User: What surface does this nanobody cover on its target, a DUF433 domain-containing protein from a Poribacteria bacterium?

Target: MNLRDYFDFIDNENIRIHGHRVYVDNVLSNYLWGEGPDELQQRYPQISMEKIYATILYYLANKTEVDAYMARVEKGREERYQEWLQSVASNPEYIERRERLLKAREKWIIEGKASSSGAGEPDAATVST

Starting nanobody: QVQLQESGGGLVQPGGSLRLSCAASGDLGSIRGIGWYRQAPGHQRELVAVKGFLDNTDYTESVKGRFTISRDNARKMVYLQMNSLKPEDTAVYYCNAAPTFSAALLGDEDNYWGQGTQVTVSS

A model of the two together, with the target as the first chain:
């Protein structure tokens, strides 16, 4: 069985563990927060240890590709959040929240660090496994 | 659900150091930004530092070079190392977690928040 056979590659933001409605970015996010295979199986009890290890191996053996995938997922989540903010723009409760967000992002940009999305380049050395 | 609990606050003299800790638990894989906010009496809550899931980090300008946000994955802890503390750093410090980096940067009230820890810098 090839390693890629453990996954369903639906589109550029959506890779699922084969046979489950569990997405690879979610499993890897918990792994990167320090959950090992045993903790991951406790979180996803329907998923075999074989599939848990296959997901970790997929990441470790394909770091550049998977980091790019994770970045695309993050960008998509940011875009959907911004769309939601715009959709509530006429709600008085959310107008103040939107103004705070715009001021905070403008402040970070104006201070010359270009830090509104973070110092943004992934640093692979910061994840301890 | 994500739970956050801060610790490490206290009284310190100007120029001193403190390390704040944020213990995180729950569905941390849903979180894409985690950081620190502070609120002084009579002021609005303001961003101090935020760390994104891909290790992007931002600091408010007044703390750059003095404060460092870091993460210990094995302990599920986020830290704020505060050096060269000044009286204007006096505030309640809150840990904040959100499903997007922008929501963490905004400090949306619907984010996950801890209860806060007091930092007092005075002689």
């Amino acid at each position: 069985m090839n390693l890629r056979d453990y996954f369903d590659f639906i589109d550029n933001e959506n890779i699922r563990i084969h046979g489950h409605r569990v997405y690879v970015d979610n499993v890897l996010s918990n792994y990167l927060w320090g959950e090992g295979p045993d903790e991951l199986q406790q979180r996803y009890p329907q998923i075999s240890m074989e599939k848990i290890y296959a997901t970790i191996l997929y990441y470790l053996a394909n770091k550049t590709e998977v980091d790019a995938y994770m970045a695309r997922v993050e960008k998509g989540r940011e875009e959907r959040y911004q769309e939601w903010l715009q959709s509530v723009a006429s709600n008085p409760e959310y107008i103040e929240r939107r103004e705070r967000l715009l001021k905070a992002r403008e402040k970070w940009i104006i201070e010359g660090k270009a830090s509104s999305s973070g110092a943004g380049e992934p640093d692979a050395a910061t994840v301890s496994t | 659900q994500v739970q956050l609990q801060e610790s490490g606050g206290g009284l310190v003299q100007p120029g001193g150091s403190l390390r704040l800790s944020c213990a995180a638990s729950g569905d941390l894989g849903s979180i894409r930004g985690i950081g620190w906010y502070r609120q002084a009496p009579g002021h609005q809550r303001e961003l101090v530092a935020v760390k994104g899931f891909l290790d992007n980090t931002d600091y408010t300008e007044s703390v750059k070079g003095r404060f460092t946000i870091s993460r210990d994955n094995a302990r599920k802890m986020v830290y704020l190392q505060m050096n060269s503390l000044k009286p204007e750093d006096t505030a309640v410090y809150y840990c904040n977690a959100a499903p997007t980096f922008s929501a963490a940067l905004l400090g949306d009230e619907d984010n996950y928040w801890g209860q806060g820890t007091q930092v007092t810098v005075s002689s």

Expert: A largely helical one. CDR1 and CDR2 gather around the target's L32, W33 and M70, while CDR3 runs past its R77, E78 and Y81 toward R97. Numbering is sequential along each chain, not an antibody scheme. All structures and binding effects here are computed rather than measured.

User: What does Y59→F + L106→M do to affinity?

Expert: Nothing meaningful is predicted, so the parent, the best design so far, stays. In CDR2, position 59 loses only a glancing contact with target W108. In CDR3, methionine trades leucine's contacts with target R97 and R100 for packing against Y81, apparently an even exchange.

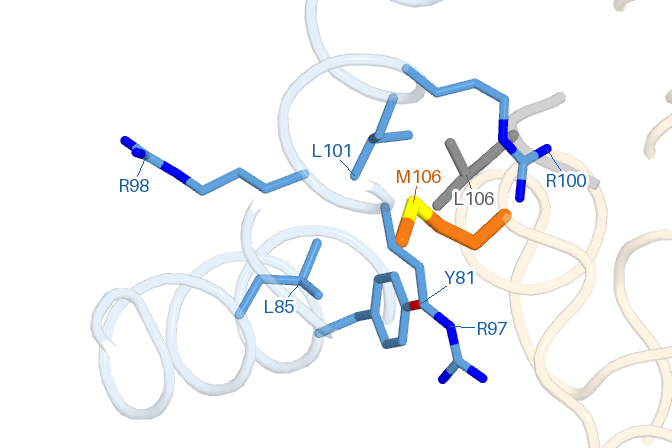
L106→M near target Y81, R97 and R100, with the old side chain gray, the new one orange and target residues blue. Throughout, dashed lines are the polar contacts of just the one model drawn; the text goes by what most predictions agree on, which may be fewer bonds.

User: Is S102→H tolerated without loss of affinity?

Expert: No, predicted affinity falls. Histidine keeps the backbone hydrogen bond to target E78 but loses serine's side-chain bond to it and the packing against Y81. Binder P99 also loses its bond to target R77, suggesting that the ring unsettles CDR3.

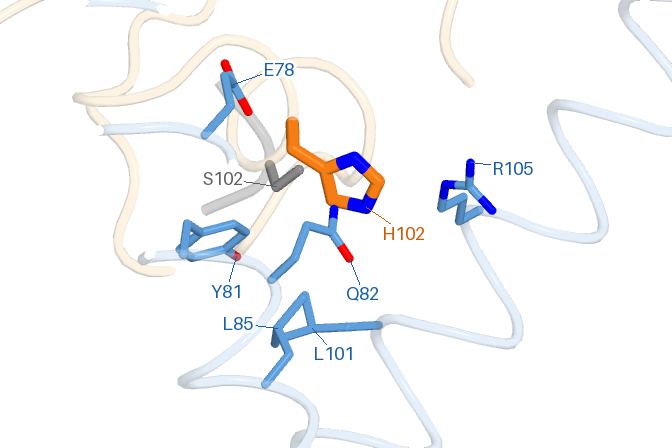
S102→H beside target E78 and Y81.

User: Does F53→T + D108→Q compromise binding relative to the parent?

Expert: Yes, modelled binding weakens. In CDR2, threonine only skims the patch where phenylalanine lies against target S29, L32 and M70. In CDR3, neutral glutamine still bonds to target Y81 but loses the salt bridge to R97. Either loss could matter.

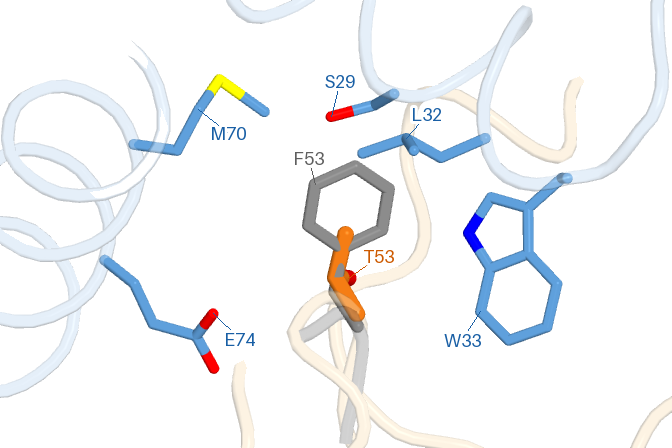
F53→T facing target S29, L32 and M70.

User: Suppose D27→L + A103→R goes in. What happens to binding?

Expert: It is predicted to decrease. Leucine removes CDR1's salt bridge to target R43, and arginine finds no stable partner, whereas the small alanine rests against target Y81. The binder adopts a different pose, making the cause hard to assign.

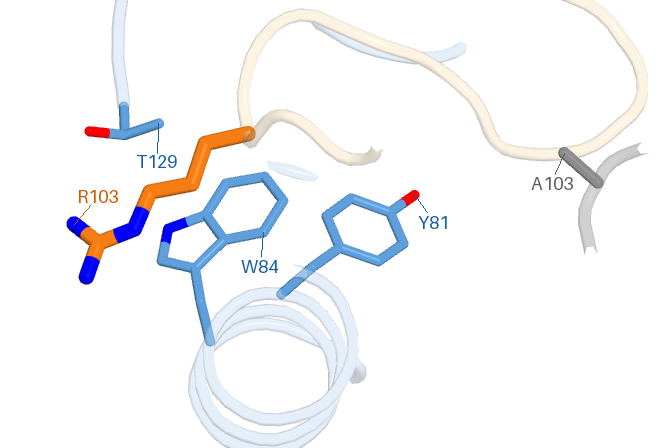
A103→R near target Y81 and W84, with the old binder laid onto the new pose.

User: What does S30→F + L106→R do to affinity?

Expert: It raises predicted affinity, and this becomes the parent. Binder F30 keeps the backbone bond to target R77 and adds packing against N26. Binder R106 lies against target L85, though close to the like-charged R98. The pose shifts and CDR1 gains hydrogen bonds to target S29 and N30, which may help, but neither replacement can be credited alone.

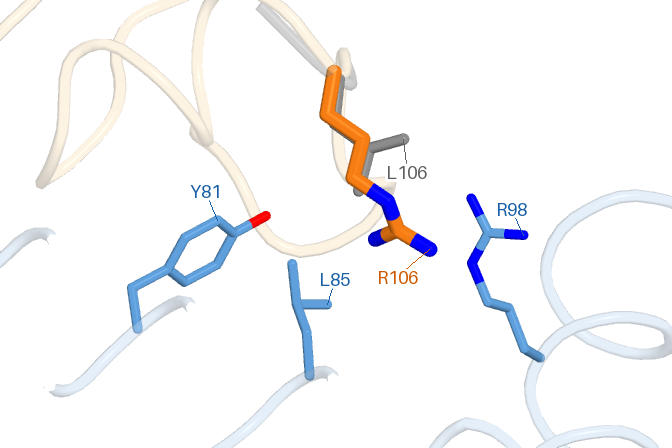
L106→R near target L85 and R98, with the old binder laid onto the new pose.

User: Is G29→P tolerated?

Expert: No, predicted affinity drops sharply. This CDR1 glycine bonds through its backbone to target S29 and N30. Proline loses both bonds, and neighbouring contacts with target R43 go too. Its rigid ring and missing amide hydrogen probably suit this loop poorly.

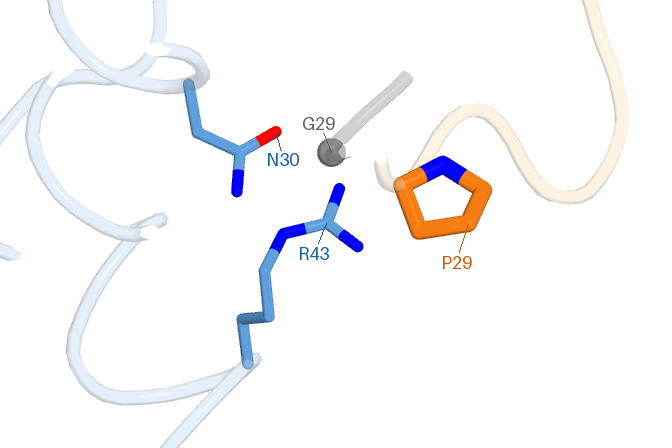
G29→P near target N30 and R43, with the old binder laid onto the new pose.

User: Does R32→S + T100→M compromise binding?

Expert: Yes, severely, in the prediction. In CDR1, serine seems too short to replace arginine's salt bridge to target D25 and hydrogen bond to S29. In CDR3, methionine loses threonine's packing against target R77 and Y81, so two loops give up contacts at once.

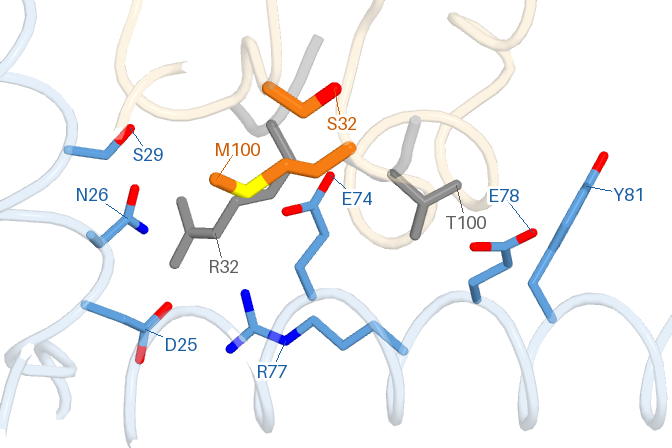
R32→S + T100→M among target D25, S29, R77 and Y81.

User: If R106→M + E109→Y is introduced, what happens?

Expert: Computed binding decreases greatly. Methionine loses the contact with target L85, and tyrosine merely brushes target R105, with which glutamate forms a salt bridge and a backbone bond. The disturbance extends beyond CDR3, as binder R32 loses its bridge to target D25.

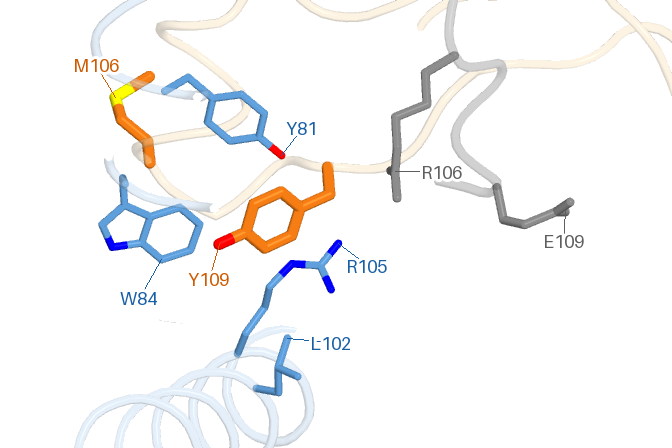
R106→M + E109→Y near target L102 and R105, with the old binder laid onto the new pose.

User: What does R32→K do to affinity?

Expert: Predicted affinity holds steady, and the parent stays. Lysine, also long and positive, preserves the salt bridge to target D25 and the bond to S29, as well as the closeness to positive R77.

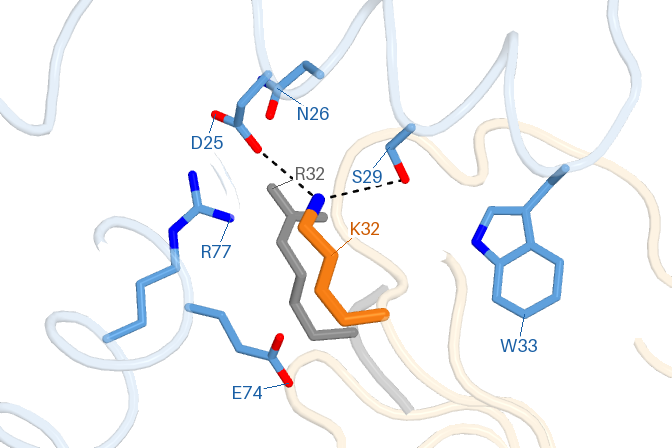
R32→K beside target D25, S29 and R77.

User: Is R32→W tolerated without loss of affinity?

Expert: Yes, and predicted affinity even improves, making this the parent. Tryptophan gives up the salt bridge but packs against target D25, S29, M70, V73, E74 and R77. Filling this partly nonpolar site, while removing a positive charge beside target R77, seems worth more than the ion pair.

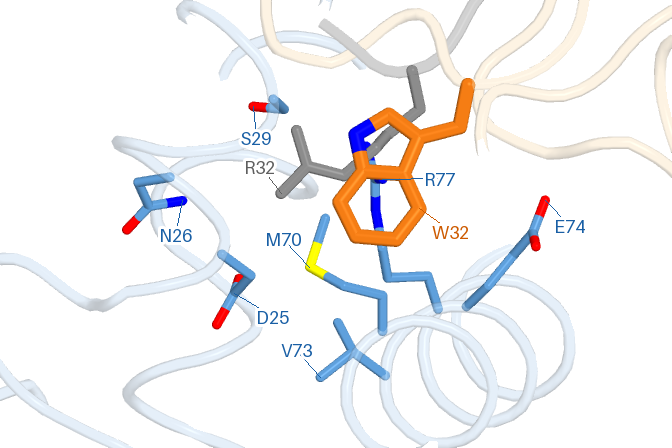
R32→W among target D25, M70, V73 and R77.

User: Does T100→L + A103→L compromise binding?

Expert: Yes, the predicted loss is large. The parent's T100 sits against target E74, R77 and E78 and hydrogen-bonds to E78, which leucine's side chain cannot do. Binder A103 only grazes that glutamate. The variant cannot be placed reliably, so lost bonding or crowding remains a guess.

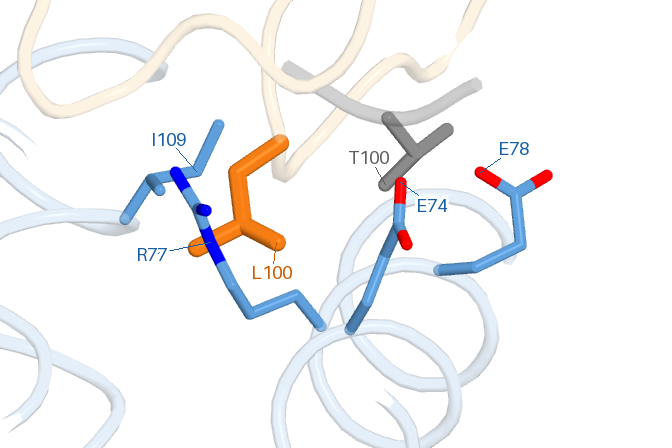
T100→L near target E74, R77 and E78, with the variant laid onto the parent's pose.

User: Suppose the step is W32→Y + N111→Y. What happens?

Expert: Binding is expected to decrease. Binder Y32 hydrogen-bonds to target D25 but lacks tryptophan's packing against S29 and V73, so the smaller ring may fill the site less well. Position 111 loses only a faint contact with target R105, though it could contribute.

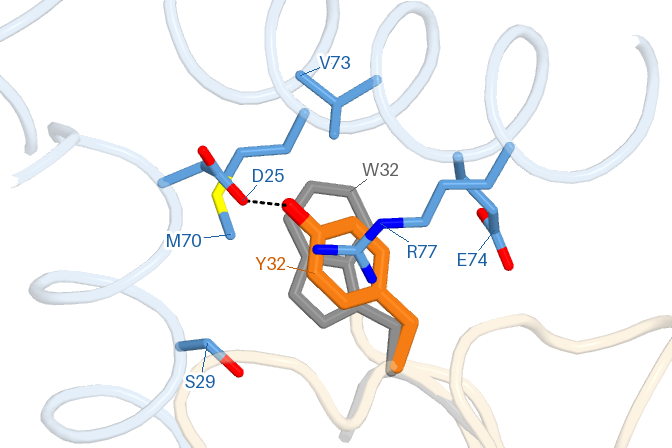
W32→Y near target D25, S29 and V73, with the old binder laid onto the new pose.

User: What does F30→G + W32→R do to affinity?

Expert: It lowers predicted affinity. Glycine loses phenylalanine's packing, now against target E106 and I110, and the backbone bond to R77. Arginine regains the bridge to target D25 but undoes an earlier gain, so glycine's own cost is uncertain.

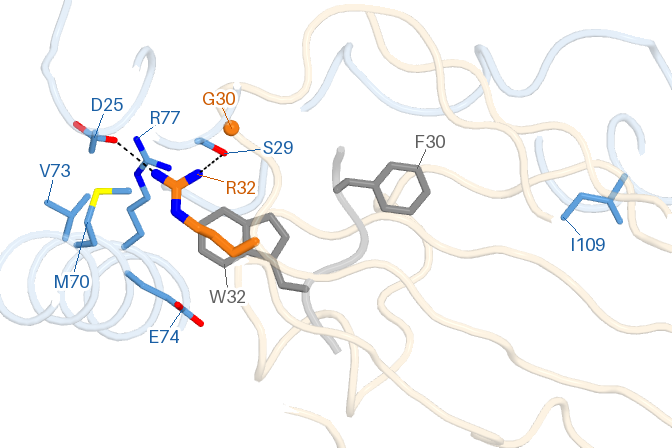
F30→G + W32→R near target D25, R77 and I109.

User: Is N56→K tolerated?

Expert: Yes, with predicted affinity about unchanged, so the parent stays. Neither side chain makes a lasting target contact from this CDR2 position.

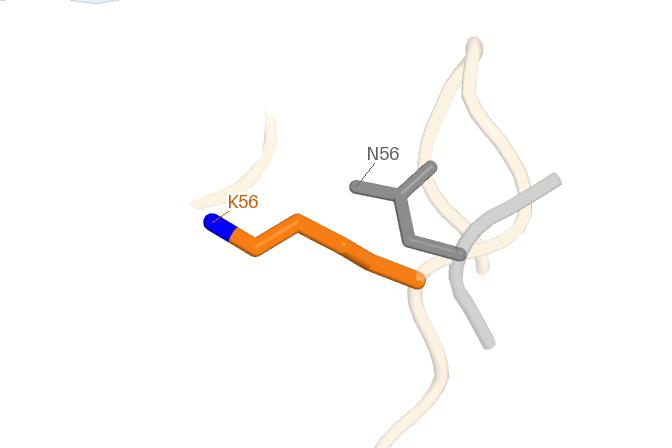
N56→K, with no target residue close enough to draw.

User: Does S102→R compromise binding?

Expert: No, modelled binding matches the parent, which is kept. Serine now only grazes target E78, and arginine packs against it without a salt bridge. Unlike in the histidine step, serine has no hydrogen bond to lose, which may explain the tolerance.

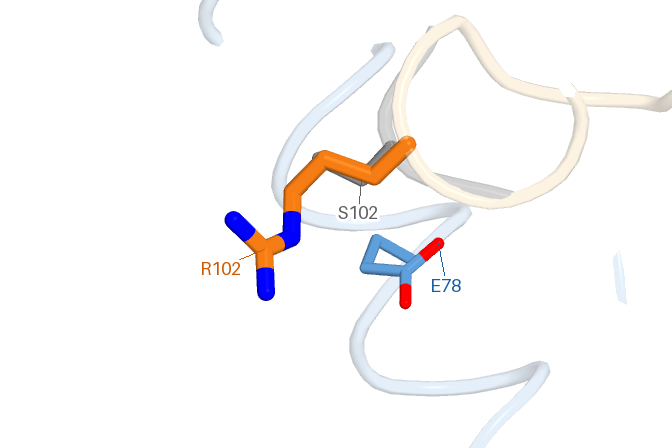
S102→R beside target E78.

User: If W32→R + D110→Y goes in, what happens?

Expert: Predicted binding decreases. Tryptophan's broad packing is lost again, while in CDR3 tyrosine gives up aspartate's salt bridge to target R98 and scarcely reaches Y81. Either replacement could contribute.

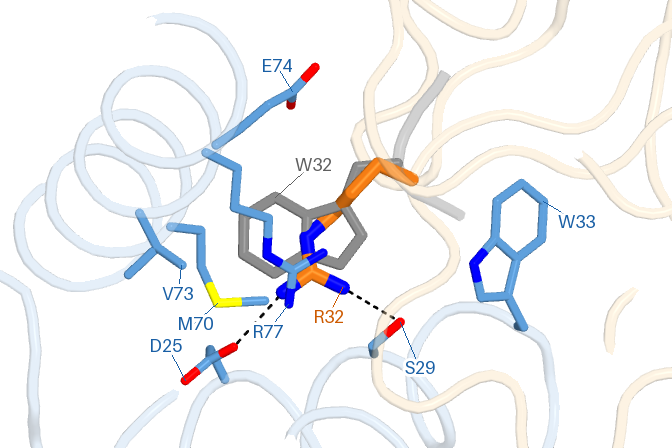
W32→R among target D25, S29, E74 and R77.

User: What does N56→K + D110→Y do to affinity?

Expert: It raises predicted affinity, and both are carried forward. Binder K56 now forms a salt bridge with target E74. Binder Y110 settles against the hydrophobic target residues W84, L85, V88 and L102, with a backbone bond to R105. Since N56→K alone changes little, tyrosine appears necessary for the gain, although the two may cooperate.

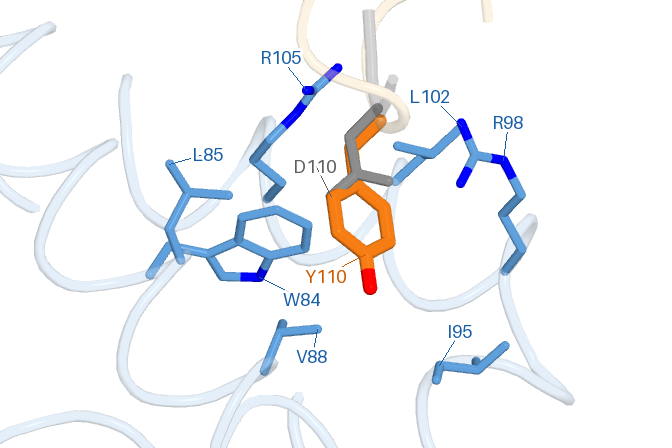
D110→Y among target W84, L85, V88 and L102.

User: Which design is best overall?

Expert: The one carrying S30→F + R32→W + N56→K + L106→R + D110→Y. It is predicted to bind far better than the start, with a confidently modelled interface in which binder R106 now pairs with target E78.

Final nanobody: QVQLQESGGGLVQPGGSLRLSCAASGDLGFIWGIGWYRQAPGHQRELVAVKGFLDKTDYTESVKGRFTISRDNARKMVYLQMNSLKPEDTAVYYCNAAPTFSAALRGDEYNYWGQGTQVTVSS

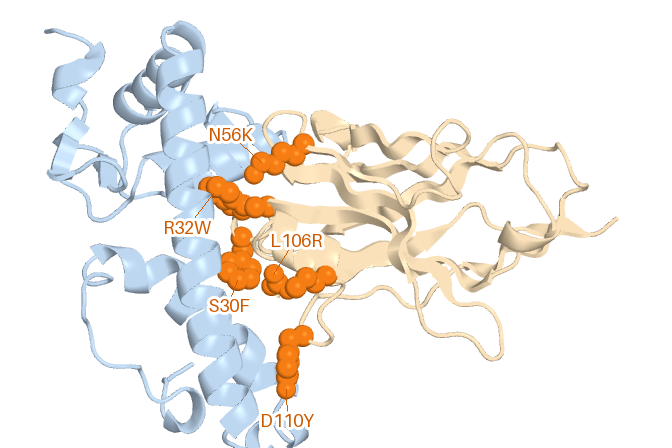
The whole final complex, target pale blue and binder pale orange, with side chains that differ from the start as orange spheres.

User: What does this target want from a binder?

Expert: The predictions favor large aromatic side chains where they can pack broadly. The clearest case is binder W32, against target M70, V73 and their neighbours. Binder Y110 near target W84 and binder F30 near target I110 fit the pattern, though each arrives with another replacement, and Y110 misses its patch in the variant with arginine at 32.

Around these, they favor keeping the binder's flexible G29, its aromatic F53 against target L32 and W33, and its small, polar T100 at target E78. Positive side chains at binder 56 and 106 complement target E74 and E78. Apart from G29, these preferences rest on paired replacements.

They disfavor proline at binder 29 and, with the same caution about pairs, a short side chain at 32 or 53, larger hydrophobic ones at 100, bulk at 103, and removing the acids at 27, 108 or 109.